User: How can a small protein hold on to a site that mixes oily helix side chains, charged groups and the exposed backbone of a strand? The target is a Peptidase M15A C-terminal domain-containing protein from Gammaproteobacteria, and the binder is a 73-residue minibinder.

Target: MAEESQQALQQFSANILFPLEQKFHKINITYGFTSFELLKYIKKNSPGEISPERDQHAAHELNSRGNRICKRDGAACDIVVAGYENQMQLIAQYIITELPFDRLYFYGKNRPLHVSFGPLHKRYLYVKERDNNGKRNAGKGDKYRYHFGLLKYSPNSNKN

Starting binder: MEVRPGPEIRFRVDERDDPVERIPAILYQLLSYPGLRATLERDEDGRLVVRVELSDDVDVVINADGETVVERR

Backbone model:
């Protein structure tokens, strides 16, 4: 339903995007809300890192049978902050310490990051960076919060 | 080239509301289009706007009232 998706995007904007704009100003949104039709297209042609069942870009969208595609409520955007195009770890660090995010996916200091807001507020951190040889290495969960200097923050285990 | 925000989408805003509350409705409409790049920024008056890159040299800037300005770079 577009109405629930719009409401979720409004809450995501108020809790994530607007605070980021106020702190860092120009926020480039490289990927945002995804309709059911766009998900069908991506799934056929570029199935990459987007998972419709796990992806909060389409959290409240319904398939042709009227069922939810994504199991998680909320909304998400992929962003780059102007002036931080090679320092995105600083943006991730700010989000992790100051904002009520649900999930954050970090792909490297020079890549867009994915951030979501949702009622579960899991504070789940996913890191997938390239190593020194250019090969991508994936990591998951709380063990990567040290990567951003967050030793004094210990997120609780998330409930579903 | 004159560019309009997406097809016949009408924003429902109360003019008395804070412009910051109106921007999410604009973002919802814009971010539904594949391949659009948008930037949340402020204009010269300090008001929130959404800038959409339509081509290499043309942007559309949308304010909280849903009004658009076409800018060439």
């Amino acid at each position: 339903m577009a109405e629930e998706s719009q409401q979720a995007l409004q809450q995501f904007s108020a809790n994530i995007l607007f605070p980021l704009e106020q702190k860092f100003h120009k926020i480039n949104i490289t990927y945002g809300f995804t309709s059911f039709e766009l998900l069908k297209y991506i799934k056929k042609n570029s199935p990459g890192e987007i998972s419709p069942e796990r992806d909060q870009h389409a959290a409240h969208e319904l398939n042709s049978r009227g069922n939810r595609i994504c199991k998680r409520d909320g909304a998400a955007c992929d962003i780059v902050v102007a002036g931080y195009e090679n320092q995105m770890q600083l943006i991730a660090q700010y989000i992790i310490t100051e904002l009520p995010f649900d999930r954050l996916y970090f792909y490297g200091k020079n890549r867009p990051l994915h951030v979501s807001f949702g009622p579960l507020h899991k504070r789940y951190l996913y890191v997938k960076e390239r190593d020194n040889n250019g090969k991508r290495n994936a990591g998951k969960g709380d063990k990567y919060r040290y990567h951003f200097g967050l030793l004094k923050y210990s997120p609780n285990s998330n409930k579903n | 080239m004159e560019v309009r925000p997406g097809p016949e989408i009408r924003f429902r805003v109360d003019e008395r509301d804070d412009p910051v509350e109106r921007i999410p409705a604009i973002l919802y409409q814009l971010l539904s289009y594949p391949g659009l790049r948008a930037t949340l920024e402020r204009d010269e008056d300090g008001r929130l706007v959404v800038r959409v890159e339509l081509s290499d040299d043309v942007d559309v800037v949308i304010n909280a009232d849903g009004e658009t300005v076409v800018e060439r770079r």

Model: It has to cover the nonpolar surface while giving buried polar groups new partners in place of water. All structures and binding effects here are computed, not measured. Each variant is compared with the parent sequence, meaning the best design up to that point.

User: What does Pro34→Ile do, in a binder loop?

Model: Predicted binding is reduced. Pro34 rests against target Leu38, and the variant cannot be placed reliably on the target. Isoleucine is also nonpolar, so the loss may come from giving up proline's restraint on the loop.

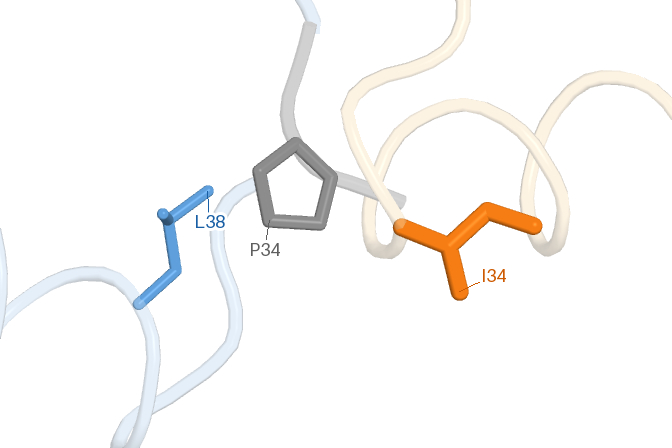
Pro34→Ile overlaid on the parent pose near target Leu38, with the old side chain gray, the new one orange and the target blue. These views use one predicted model apiece and draw its polar contacts as dashes; the description keeps to bonds found in a majority of the models.

User: And Leu48→Asn, on the binder's fourth strand?

Model: Computed binding goes down sharply. Leu48 lies against target Phe18 and Glu21. No dependable complex emerges with asparagine, whose polar amide is probably a poor cover for an aromatic ring.

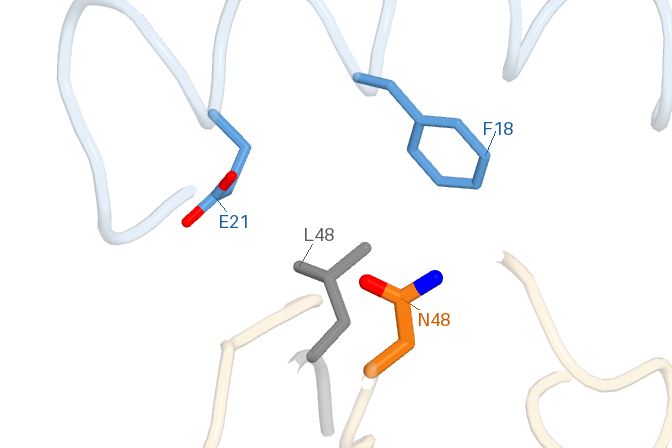
Leu48→Asn overlaid on the parent pose, with target Phe18 and Glu21.

User: What about Pro24→His/Arg42→Glu?

Model: The predicted effect is negative. Pro24, in the binder's first helix, meets target Gln10, Ser13 and Phe18, while Arg42, on its third strand, forms a salt bridge with target Glu21. The variant's placement is uncertain. Histidine may crowd the target helix and glutamate may repel target Glu21, but the effects cannot be separated.

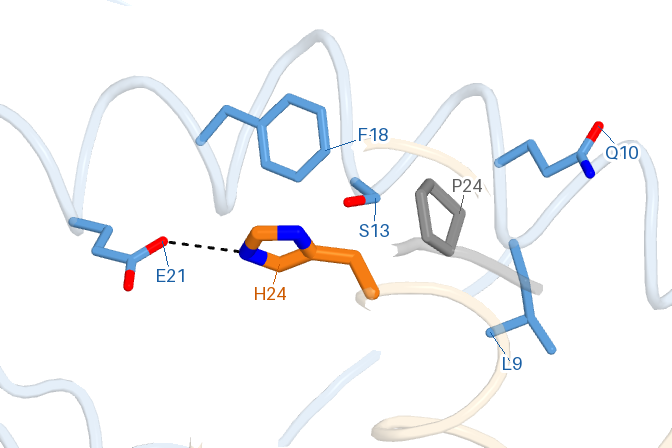
Pro24→His with target Gln10, Ser13, Phe18 and nearby residues.

User: How does Pro24→Ala/Leu31→Glu fare?

Model: It is predicted to be deleterious, and its binding mode is unresolved. Alanine trims the side chain facing target Gln10, and glutamate puts a charge where the binder's helical Leu31 touches target Gly32. Burying that charge could be costly, though either change might be responsible.

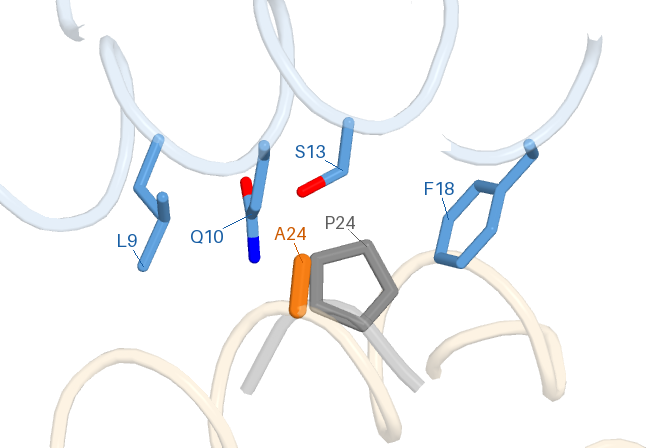
Pro24→Ala with target Leu9, Gln10, Ser13 and Phe18.

User: And Thr39→His, on the third strand?

Model: Computed binding goes down. Thr39 contacts target Lys26 and Asn28, hydrogen bonding to the latter. The larger ring may be unable to reproduce that bond, although there is no trustworthy structure to check.

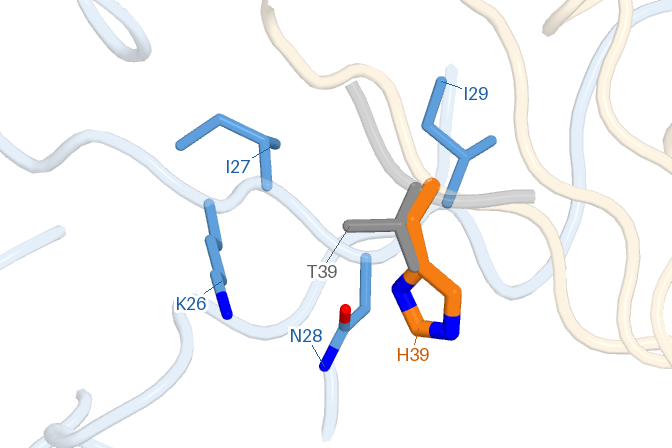
Thr39→His overlaid on the parent pose, with target Lys26 through Ile29.

User: What comes of Arg37→Glu/Leu48→Glu?

Model: Predicted binding is greatly reduced, with no clear bound arrangement. The binder's loop residue Arg37 only grazes target Ile29 and Thr30, whereas Leu48 covers target Phe18 and Glu21. A carboxylate beside those two looks unfavorable, in line with the asparagine result, but the charge reversal at 37 may contribute.

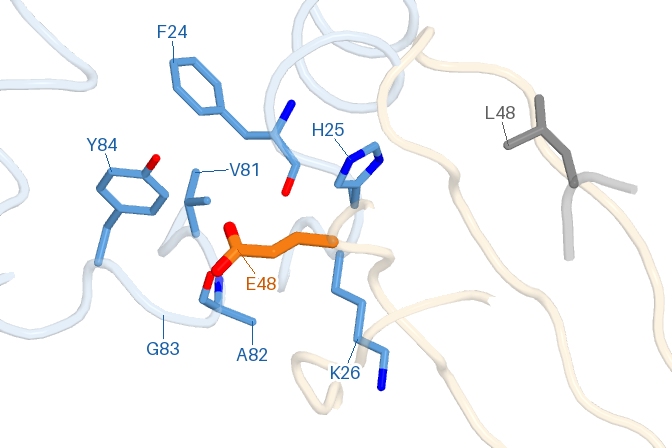
Leu48→Glu overlaid on the parent pose, with target residues including Phe24, His25 and Lys26.

User: What about Thr39→Leu/Leu40→Gln?

Model: The predicted effect is strongly negative. Binder Leu40 sits among target Leu17, Phe18 and Glu21, and its backbone hydrogen bonds to that of target Ile27. The variant, which has no well-defined position, loses the hydroxyl facing target Asn28 and brings an amide to a largely oily patch. Both could hurt.

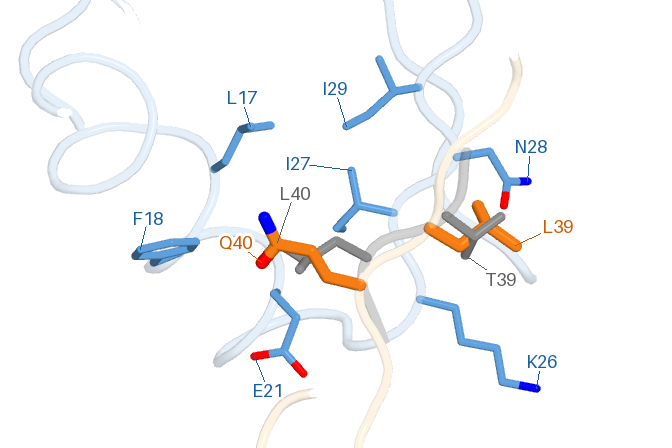
Thr39→Leu/Leu40→Gln overlaid on the parent pose, with target residues including Leu17, Phe18 and Asn28.

User: And Leu40→Trp alone?

Model: Computed binding drops steeply. The contacts with target Leu17 and Phe18 can no longer be modelled with confidence. Tryptophan is hydrophobic, but it is probably too large to fit while the strands stay paired.

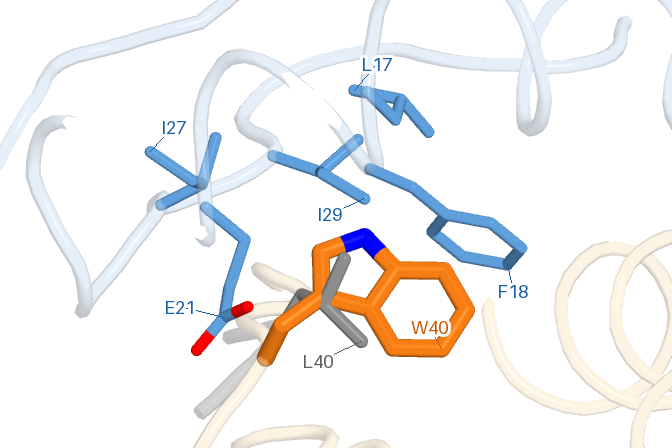
Leu40→Trp overlaid on the parent pose, with target Leu17, Phe18, Glu21, Ile27 and Ile29.

User: And Leu40→Ile?

Model: Predicted binding is reduced, though less severely, and the complex is again uncertain. Isoleucine matches leucine in size but branches nearer the backbone, which suggests that the patch around target Leu17 and Phe18 selects for shape too.

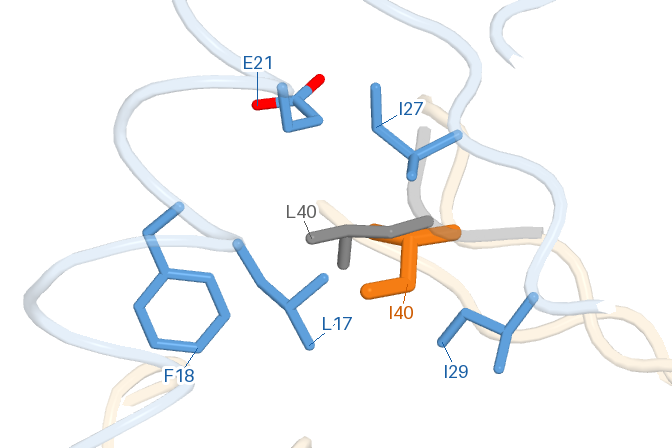
Leu40→Ile with target Leu17, Phe18, Glu21, Ile27 and Ile29.

User: What does Ser32→Trp/Pro34→Met do?

Model: The pair is predicted to be highly deleterious. Ser32, ending the binder's helix, brushes target Phe33, and Pro34 meets target Leu38. The new contacts cannot be assigned. Tryptophan may clash, and losing proline may loosen the loop.

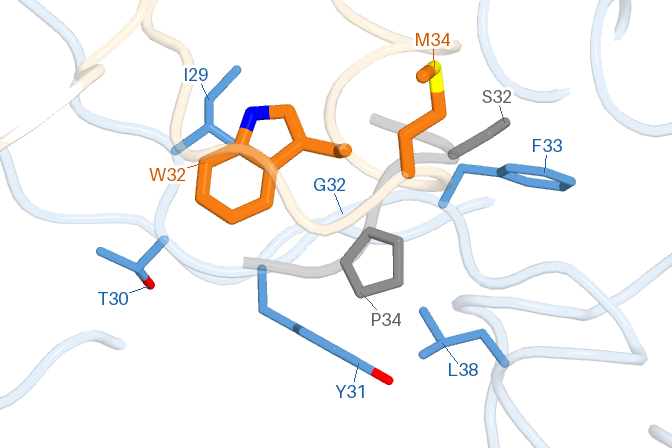
Ser32→Trp/Pro34→Met overlaid on the parent pose, with target Ile29 through Phe33 and Leu38.

User: What about Glu41→Pro, on the third strand?

Model: Computed binding goes far down. Glu41 has only glancing contact with target Glu21 and Lys26, yet the variant finds no convincing fit. The likely cause is the backbone: proline lacks an amide hydrogen and can distort the strand that pairs with the target.

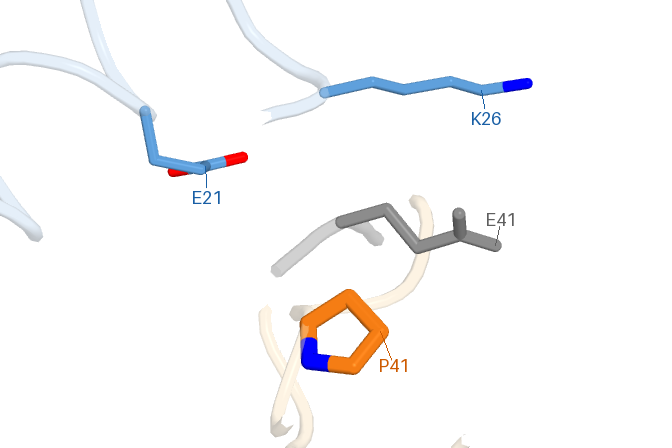
Glu41→Pro overlaid on the parent pose, with target Glu21 and Lys26.

User: And Leu31→Phe?

Model: Predicted binding is improved. Where leucine reaches only target Gly32, phenylalanine also meets target Ile29 and Phe33. Glycine leaves its backbone exposed, and a flat ring plausibly covers that surface and its nonpolar neighbors better. This variant becomes the parent sequence.

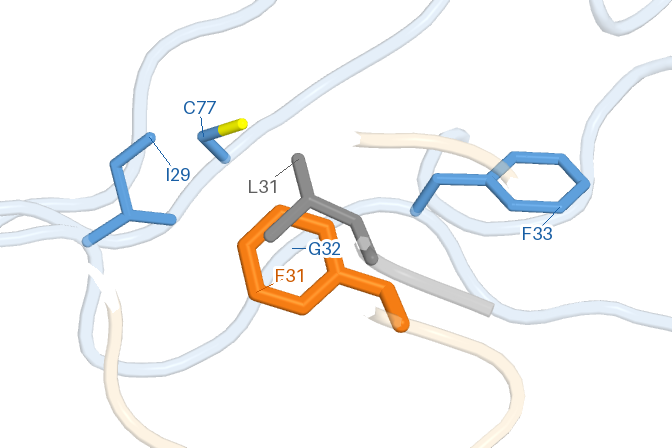
Leu31→Phe with target Ile29, Gly32, Phe33 and Cys77.

User: How does Val20→Arg/Asp45→Arg fare?

Model: The predicted effect is positive, and both changes are kept. In the binder's helix, Arg20 lies against target Phe18 as valine does, while loop position 45 has no lasting target contact before or after. Arginine might offer the ring a cation–π interaction, or the added positive charge might help more generally. This variant cannot apportion the credit.

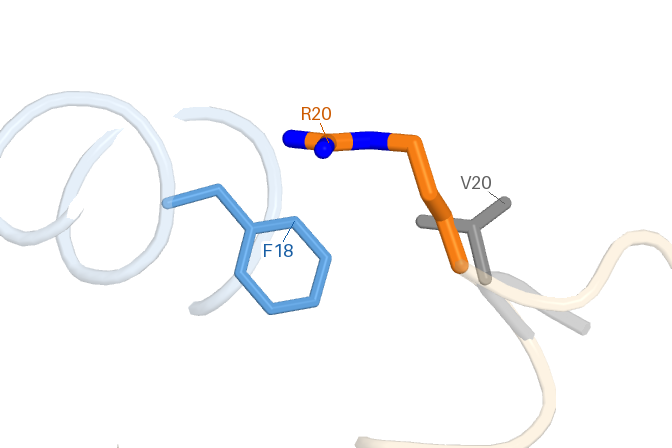
Val20→Arg with target Phe18.

User: What about Pro24→Ala alone?

Model: Computed binding goes up, and the change joins the parent sequence. Ala24 keeps contact with target Gln10 but gives up Ser13 and Phe18. Binder Glu21 trades its packing against target Gln10 for a backbone hydrogen bond to it, and binder Tyr28 gains contact with target Leu9 and a hydrogen bond to the backbone of target Ala2. Removing proline may let the helix settle better. This also points to Leu31→Glu as the liability in the earlier pair, although the parent sequences differ.

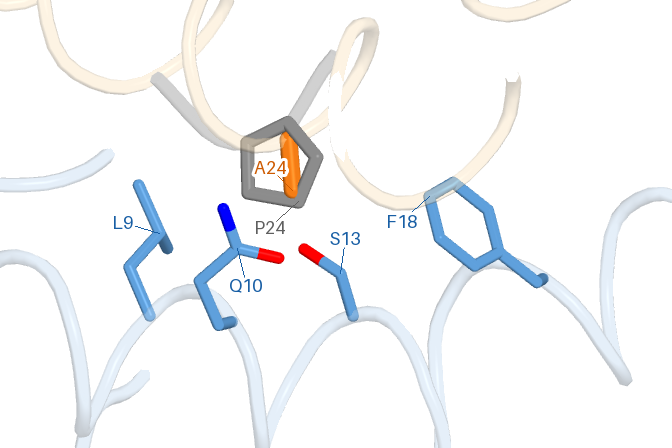
Pro24→Ala with target Leu9, Gln10, Ser13 and Phe18.

User: And Tyr33→Arg, in the binder loop after that helix?

Model: It is predicted to be neutral. Tyrosine makes no persistent target contact and arginine merely skims target Leu38, so little changes at the interface. The parent sequence keeps tyrosine.

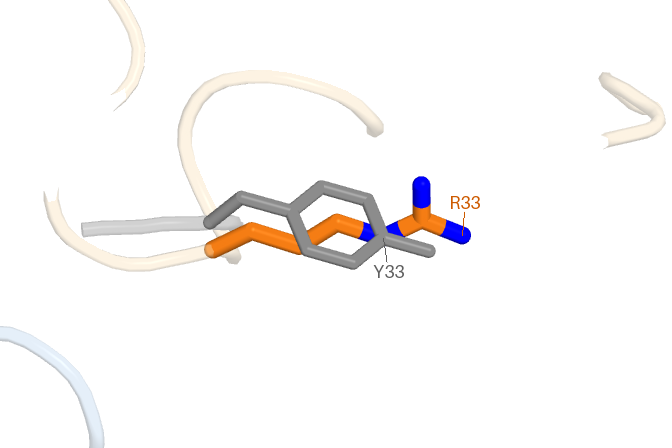
Tyr33→Arg, with no target residue close enough to draw.

User: What comes of Pro5→Leu/Leu36→Met?

Model: The pair is predicted to be beneficial and is carried forward. Position 5, on the binder's first strand, makes no steady contact either way, and loop position 36 loses a faint contact with target Ile29. Neighboring binder Arg37 now leans on target Thr30. The benefit may be indirect, through the fold or loop shape, but the contacts do not show which change matters.

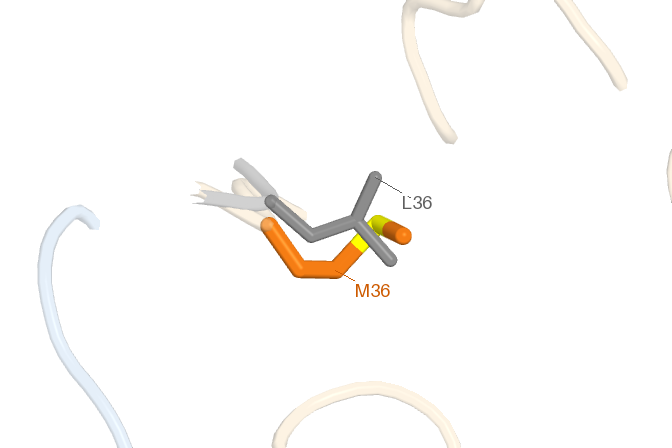
Leu36→Met, with no target residue close enough to draw.

User: And Leu27→Phe, in the first helix?

Model: Predicted binding is greatly reduced. Phenylalanine keeps leucine's contact with target Ile29 and adds target Leu17. However, binder Glu21 loses its hydrogen bond to target Gln10, and binder Arg37 leaves target Thr30. The ring probably acts as a wedge, gaining contact locally while disturbing the wider fit.

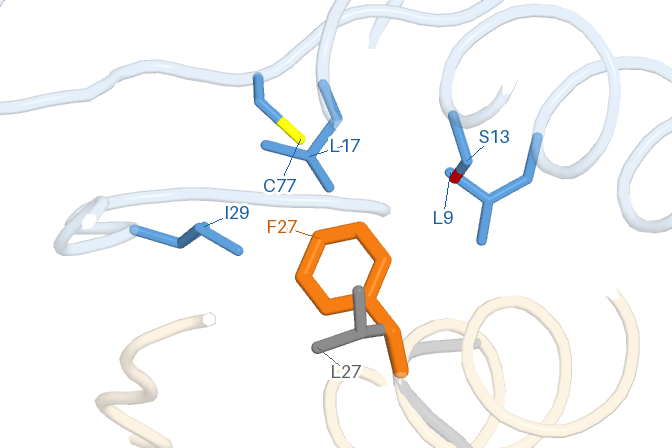
Leu27→Phe with target Leu9, Ser13, Leu17, Ile29 and Cys77.

User: What does Arg20→Val do?

Model: The predicted effect is strongly negative. Valine still touches target Phe18, but the hydrogen bond from binder Glu21 to target Gln10 disappears, as does a contact between binder Pro34 and target Tyr41. Since binder Arg45 remains, this isolates Arg20 as important in this background, perhaps because its reach or charge helps position the helix.

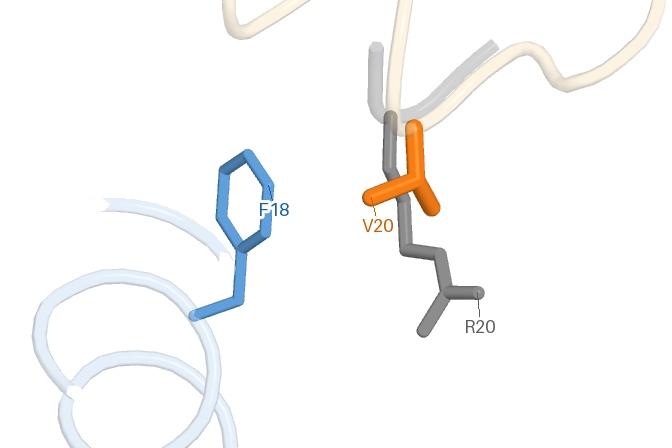
Arg20→Val with target Phe18.

User: Which design comes out best overall?

Model: The one carrying Pro5→Leu/Val20→Arg/Pro24→Ala/Leu31→Phe/Leu36→Met/Asp45→Arg. Its predicted binding is greatly improved over the start, and its interface is modelled with confidence.

Final binder: MEVRLGPEIRFRVDERDDPRERIAAILYQLFSYPGMRATLERDERGRLVVRVELSDDVDVVINADGETVVERR

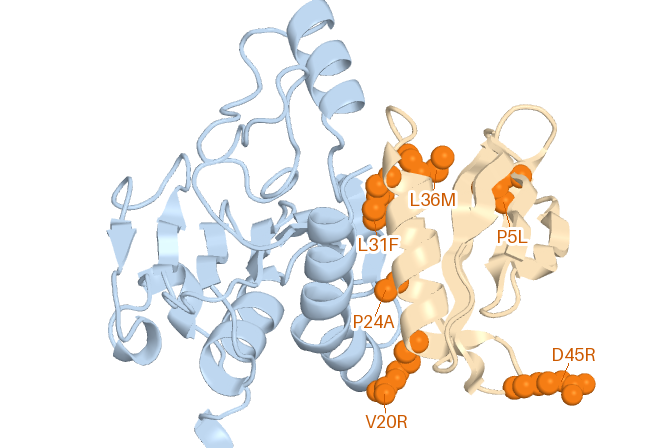
The final complex, with the target pale blue, the binder pale orange and side chains that differ from the start as orange spheres.

User: So what does this target want from a binder?

Model: The predictions favor a paired strand beside a closely fitted helix. On the strand, binder Ala38 and Leu40 make backbone hydrogen bonds to target Ile29 and Ile27. Leucines at binder positions 40 and 48 cover target Phe18, and threonine at 39 hydrogen bonds to target Asn28. Binder Arg42 supplies a salt bridge to target Glu21, though no variant tests it alone.

Along the binder's helix, they favor arginine at 20 against target Phe18, a small alanine at 24 beside target Gln10, leucine at 27 against target Ile29, and phenylalanine at 31 over target Gly32 and Phe33. Binder Ile23 and Tyr28 add untested contacts, and proline at 34 suits the loop meeting target Leu38 and Tyr41.

They disfavor polar replacements for the binder's leucine at 48, extra bulk at 27 or 40, altered branching at 40, histidine at 39 and proline within the pairing strand. A larger side chain appears to help only where the surrounding contacts can survive it.